The target is gamma-interferon-responsive lysosomal thiol protein from Arabidopsis thaliana.

Target sequence: GKSGKVKLNLYYESLCPGCQEFIVDDLGKIFDYDLYTITDLKLFPFGNAELSDNLTVTCQHGEEECKLNALEACALRTWPDQKSQYSFIRCVESDTKGWESCVKNSGREKAINDCYNGDLSRKLILGYATKTKNLKPPHEYVPWVTLNGKPLDDSVQSTDDLVAQICNAYKGKTTLPKVCNSSASMSKSPERKWKLQVSYANKATNY

Starting minibinder: MKEIDIEYMTAREFIEQVEEYLEEHKDEDTPLVRLLRRFKSSGIWEDLAKYPDKIVRVSLRPV

Every structure and outcome here is computed, and none has been checked by experiment.

## Step 1: Positions 32, 56 and 59

Problem: Binder L32 touches target W194, V56 touches target V198 and Y200, and S59 pairs backbones with target Q197. Do L to Q at position 32, V to I at 56 and S to D at 59 weaken or strengthen association?

Solution: Neither, the prediction says. The old contacts persist, while I56 reaches target S199 and D59 hydrogen-bonds to target Q157, apparently to little effect.

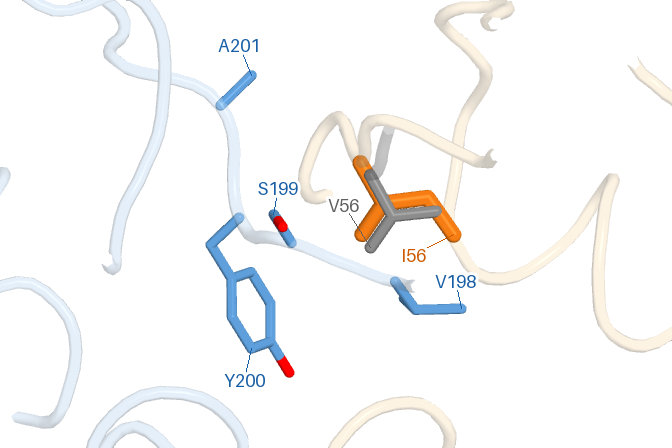
V to I at position 56, old side chain gray and new orange, with target V198, S199 and Y200 in blue. Each close-up shows one of several predicted models, with close polar atoms joined by dashes; the description keeps to bonds found in a majority of the models.

## Step 2: Position 59

Problem: What is the net effect of S to D at strand position 59 alone?

Solution: None is predicted. D59 forms a salt bridge with target K195, perhaps offset by repulsion from target D154.

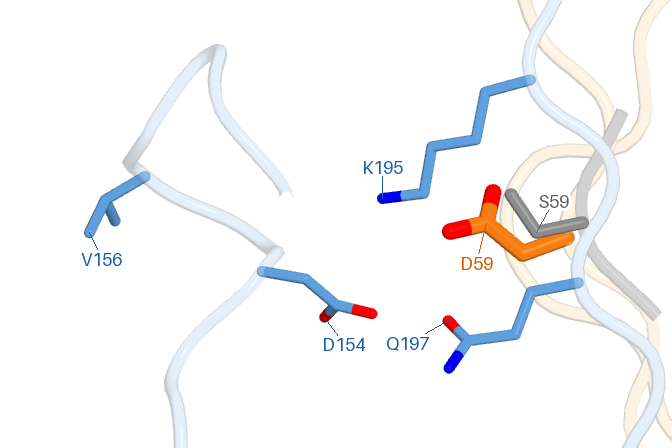
S to D at position 59, with target D154, K195 and Q197.

## Step 3: Positions 32, 54 and 56

Problem: Binder loop residue K54 touches target Q60 and Y200. Does K to H at position 54, with L to Q at 32 and V to I at 56, disrupt association?

Solution: No, predicted association improves, and all three edits carry forward. Each position keeps its partners, though H54 lacks lysine's hydrogen bond to the target Q60 backbone. The contacts offer no clear explanation.

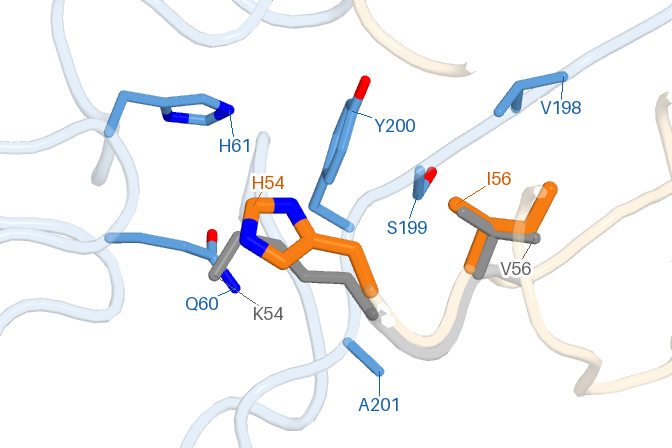
V to I at position 56 and K to H at 54, with target Q60, V198 and Y200.

## Step 4: Position 48

Problem: L48, in the binder's third helix, rests against target Y200. Does L to P at position 48 enhance affinity over the best design so far?

Solution: No, predicted affinity falls. Proline only grazes that ring and, lacking a backbone NH, may distort the helix.

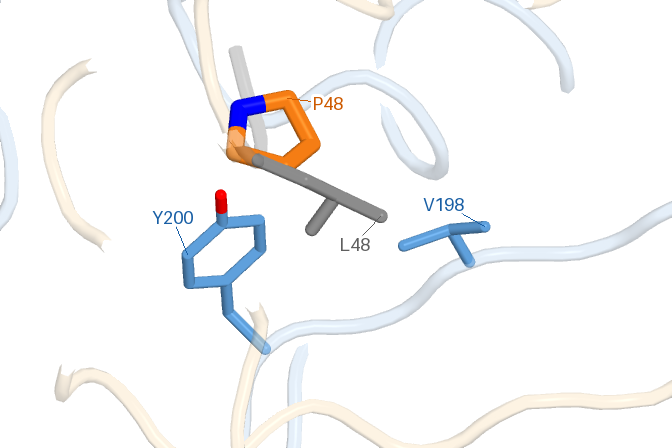
L to P at position 48, with target V198 and Y200.

## Step 5: Position 47

Problem: In the same helix, D47 touches target P17 and hydrogen-bonds to target H61 and Y200. Is D to T at position 47 better, worse or a tie?

Solution: Far worse in the prediction, which yields no reliable arrangement of the complex. Threonine branches next to the backbone and may fit this helical site poorly.

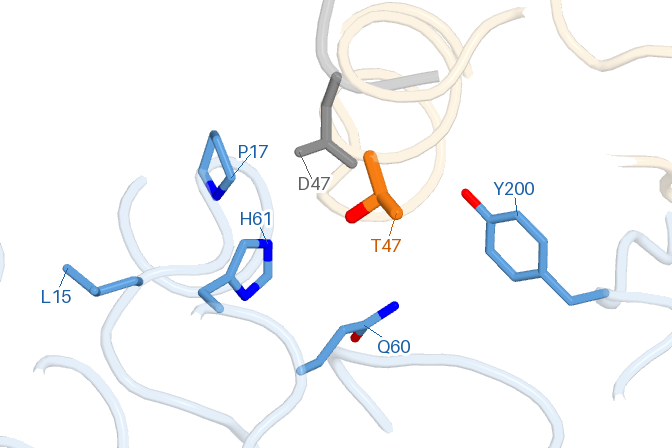
D to T at position 47, with target P17, H61 and Y200.

## Step 6: Position 47 again

Problem: Does replacing that aspartate with its amide, D to N at position 47, give better affinity?

Solution: No, predicted affinity is about equal. N47 loses the hydrogen bonds and just brushes target L15 and H61, so aspartate's shape may matter more than its charge.

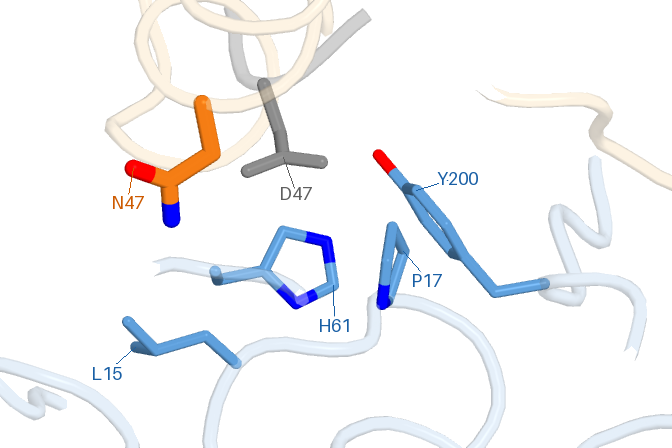
D to N at position 47, with target L15, H61 and Y200.

## Step 7: Positions 49 and 59

Problem: Binder helix residue A49 has no lasting target contact, while S59 pairs with target Q197. Do A to K at position 49 and S to D at 59 weaken or strengthen association?

Solution: Neither, as modelled. K49 finds no steady partner, and D59 keeps a backbone bond that either residue can supply.

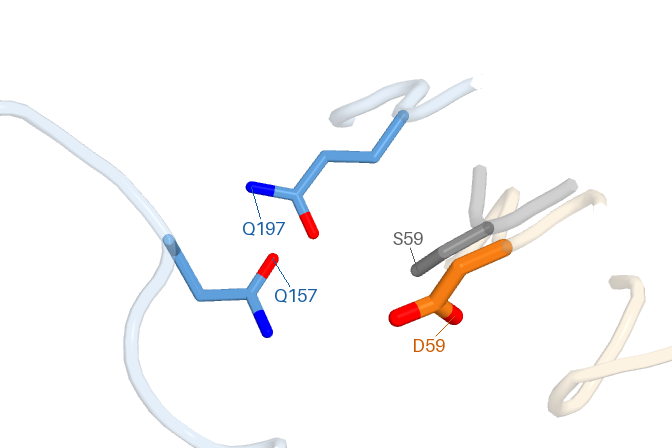
S to D at position 59, with target Q157 and Q197.

## Step 8: Position 32

Problem: Q32, in the binder's second helix, lies against target W194. What is the net effect of reverting Q to L at position 32?

Solution: Computed binding is about the same. Leucine meets the same ring, suggesting that the gain in step 3 owes more to the other edits.

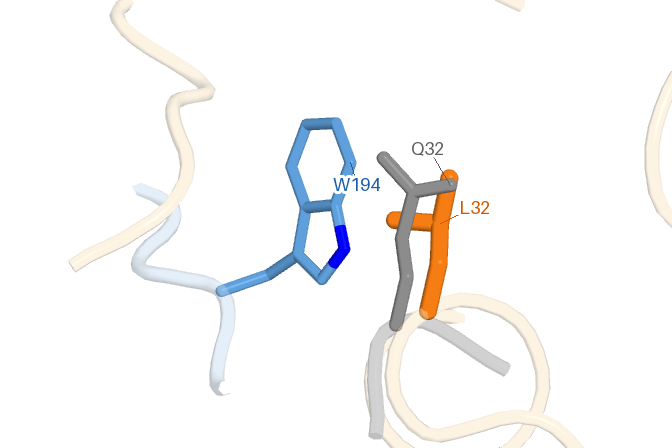
Q to L at position 32, with target W194.

## Step 9: Positions 44 and 59

Problem: I44, in the binder's third helix, touches target P17 and V198, and S59 still pairs with target Q197. Do I to M at position 44 and S to D at 59 disrupt association?

Solution: No, modelled association strengthens, and both edits are kept. Their partners stay the same, but binder F14 and L48 now reach target V198, and binder L35 reaches target L196. Flexible methionine may let this hydrophobic cluster settle, though it is not tested alone.

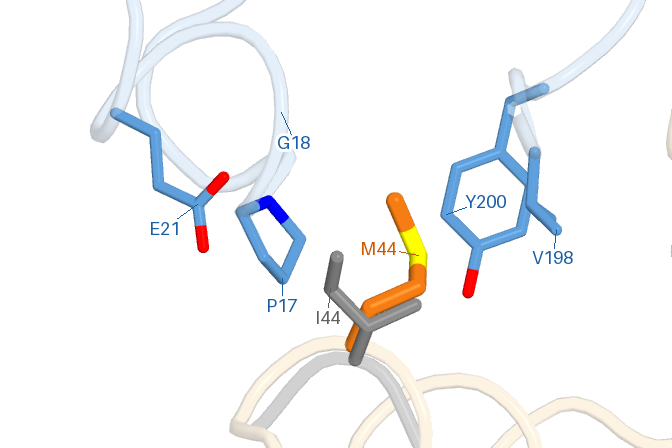
I to M at position 44, with target P17, V198 and Y200.

## Step 10: Position 32 again

Problem: Binder Q32 still touches target W194. Does Q to L at position 32 give better affinity in this new background?

Solution: No, expected affinity is about equal. Leucine retains the contact, so the site seems to accept polar and nonpolar side chains.

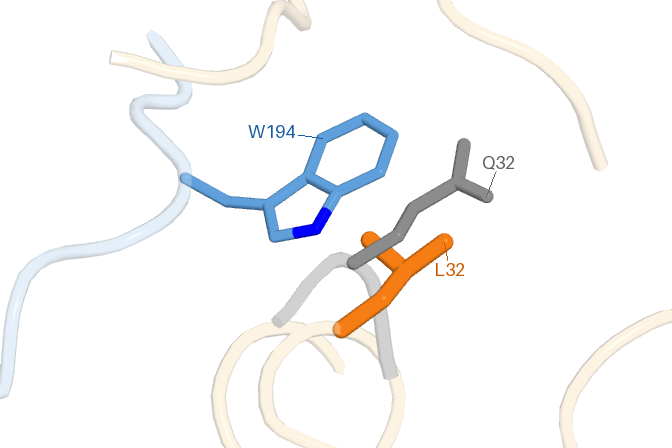
Q to L at position 32, beside target W194.

## Step 11: Position 57

Problem: Binder strand residue R57 touches target Y141, forms a salt bridge with target D154 and pairs backbones with target S199. Does R to Y at position 57 weaken or strengthen association?

Solution: It greatly weakens predicted association, and the binder cannot be placed with confidence. Tyrosine lacks the positive charge, making the lost salt bridge a likely cause.

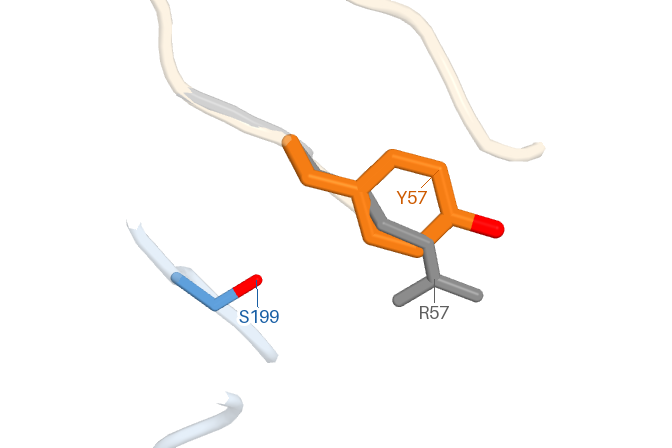
R to Y at position 57, with target S199 and the old binder overlaid on the new pose.

## Step 12: Position 3

Problem: Binder loop residue E3 leans on target W194. What is the net effect of E to F at position 3?

Solution: A gain in predicted binding, so the edit stays. F3 lies against that tryptophan and adds a backbone hydrogen bond to it, while binder L60 loses touch with it. An aromatic ring probably suits the broad indole better than a carboxylate does.

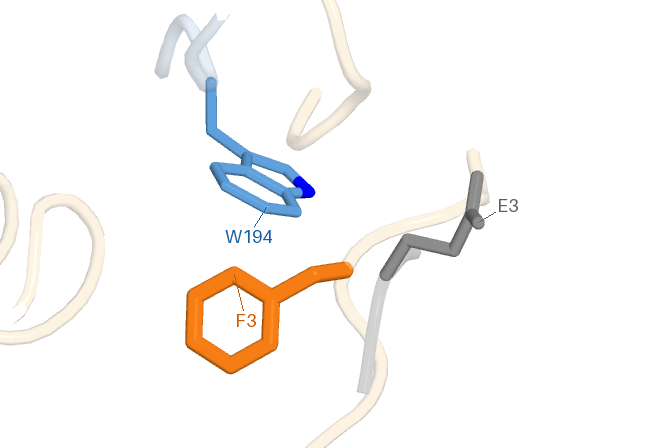
E to F at position 3, with target W194.

## Step 13: Position 43

Problem: G43, in the binder's third helix, scarcely reaches target P17. Does G to A at position 43 disrupt association?

Solution: No, computed association improves slightly, and the edit is kept. Contact remains marginal, so alanine may simply steady the helix.

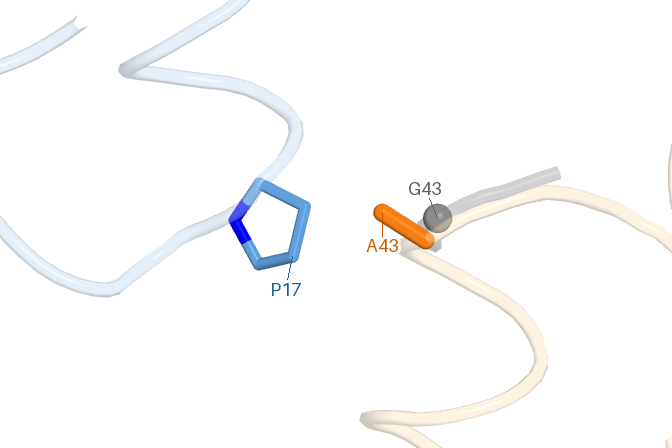
G to A at position 43, with target P17.

## Step 14: Positions 55, 57 and 59

Problem: Along the binder's pairing strand, I55 touches target A201 and Y207, R57 bridges to target D154, and D59 pairs with target Q197. Do I to M at position 55, R to H at 57 and D to H at 59 enhance affinity?

Solution: No, predicted affinity diminishes. Backbone pairing survives, but the salt bridge and position 55's side-chain contacts disappear. Either loss could contribute.

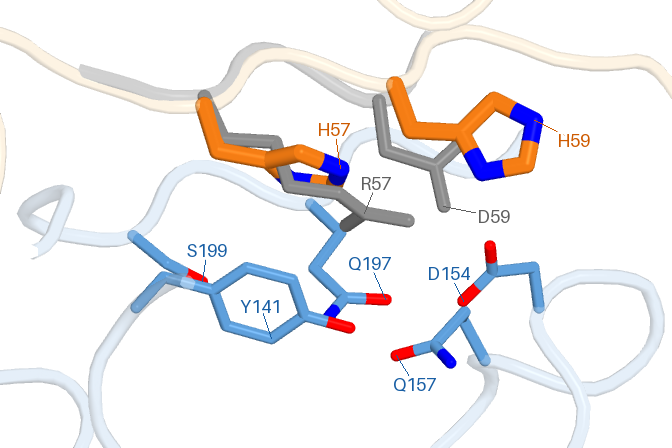
R to H at position 57 and D to H at 59, with target Y141, D154 and Q197.

## Step 15: Positions 47 and 55

Problem: Binder D47 hydrogen-bonds to target H61 and Y200, while I55 rests on target A201 and Y207. Is D to Q at position 47 with I to G at 55 better, worse or a tie?

Solution: Far worse, as computed. Q47 still bonds to both partners, whereas G55 retains only backbone pairing. Glycine may loosen the strand, or the longer glutamine may fit awkwardly; this step cannot separate them.

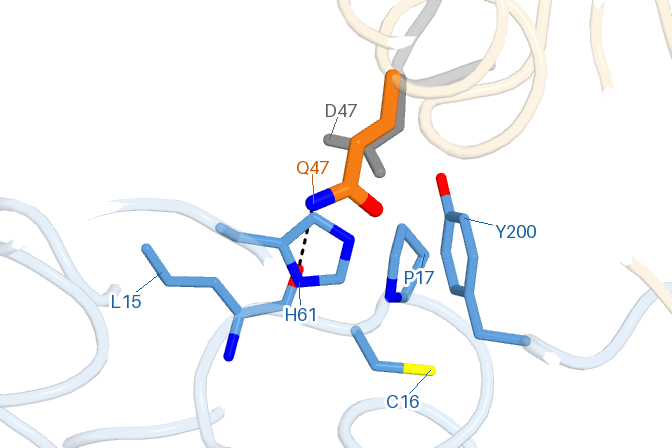
D to Q at position 47, with target L15, P17, H61 and Y200.

## Step 16: Positions 51, 54 and 61

Problem: In the binder, Y51 touches target H61, H54 touches target Q60 and Y200, and R61 reaches target D154 and Q157. Do Y to N at position 51, H to E at 54 and R to K at 61 give better affinity?

Solution: No, predicted affinity is far poorer, and the binder shifts. Loop residues N51 and E54 touch only target Y200, and K61 keeps only its backbone bond to target K195. Losing anchors at both ends of the strand may explain the movement.

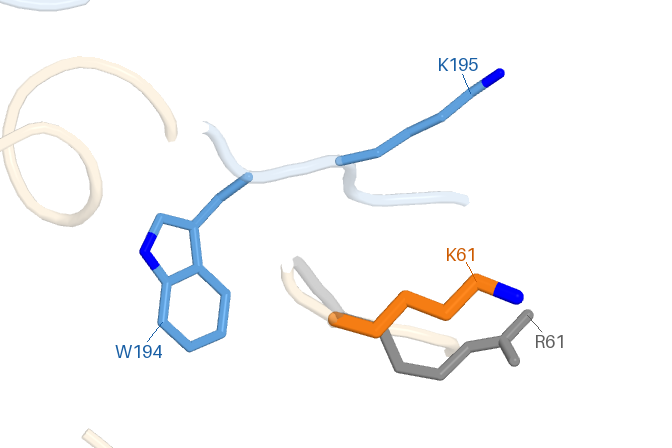
R to K at position 61, with target W194 and K195 and the old binder overlaid on the new pose.

## Step 17: Positions 44 and 47

Problem: Binder M44 sits against target P17, V198 and Y200, and D47 bonds to target H61 and Y200. Do M to W at position 44 and D to Y at 47 weaken or strengthen association?

Solution: They weaken modelled association. W44 adds contact with target G18 and a hydrogen bond to target E21, but Y47 touches only target P17, and binder L48 loses target V198 and Y200. Two bulky rings may crowd this helix face.

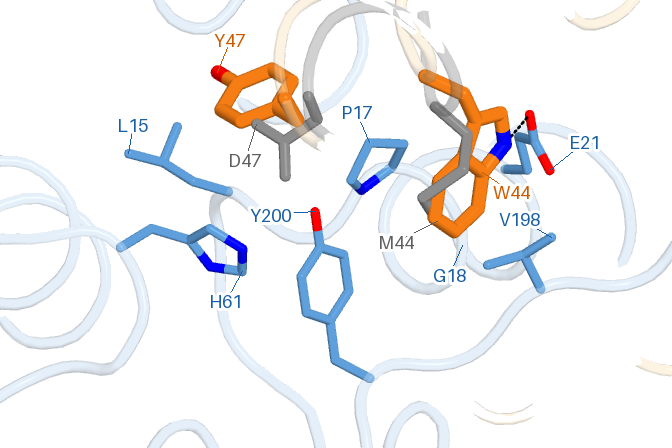
M to W at position 44 and D to Y at 47, with target P17, E21, H61 and Y200.

## What the target wants

The overall best design comes from step 13, with a confidently modelled interface and far better predicted binding than the start. It carries F3, Q32, A43, M44, H54, I56 and D59.

Final sequence: MKFIDIEYMTAREFIEQVEEYLEEHKDEDTPQVRLLRRFKSSAMWEDLAKYPDHIIRVDLRPV

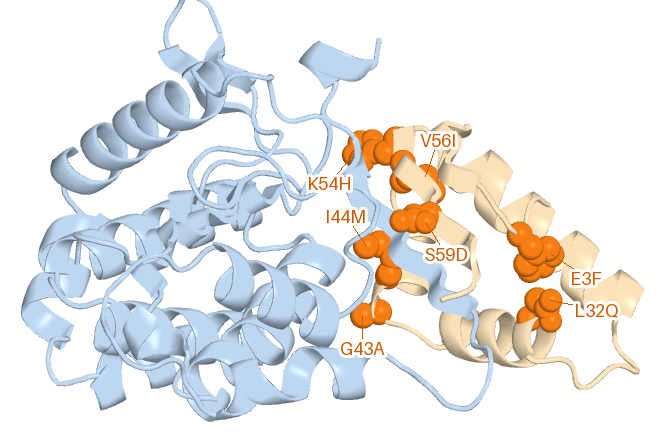
The final complex, target pale blue and binder pale orange, with side chains that differ from the start as orange spheres.

The predictions favor a binder whose positions 55, 57, 59, 61 and 63 pair backbones with the target from A201 back to K193. Along that strand, they favor arginine at 57 for target D154. Less certainly, since the evidence comes from combined edits, they favor keeping binder I55 and R61, with Y51 and H54 against target H61 and Q60.

They also favor an aromatic ring at binder position 3 for target W194, and hydrophobic side chains at 44, 48 and 56 around target V198 and Y200. Binder position 47 does best with aspartate or the similarly shaped asparagine, alanine at 43 helps slightly, and 32, 49 and 59 appear tolerant. The predictions disfavor proline at 48, threonine at 47, tyrosine at 57, and large rings at 44 and 47 together.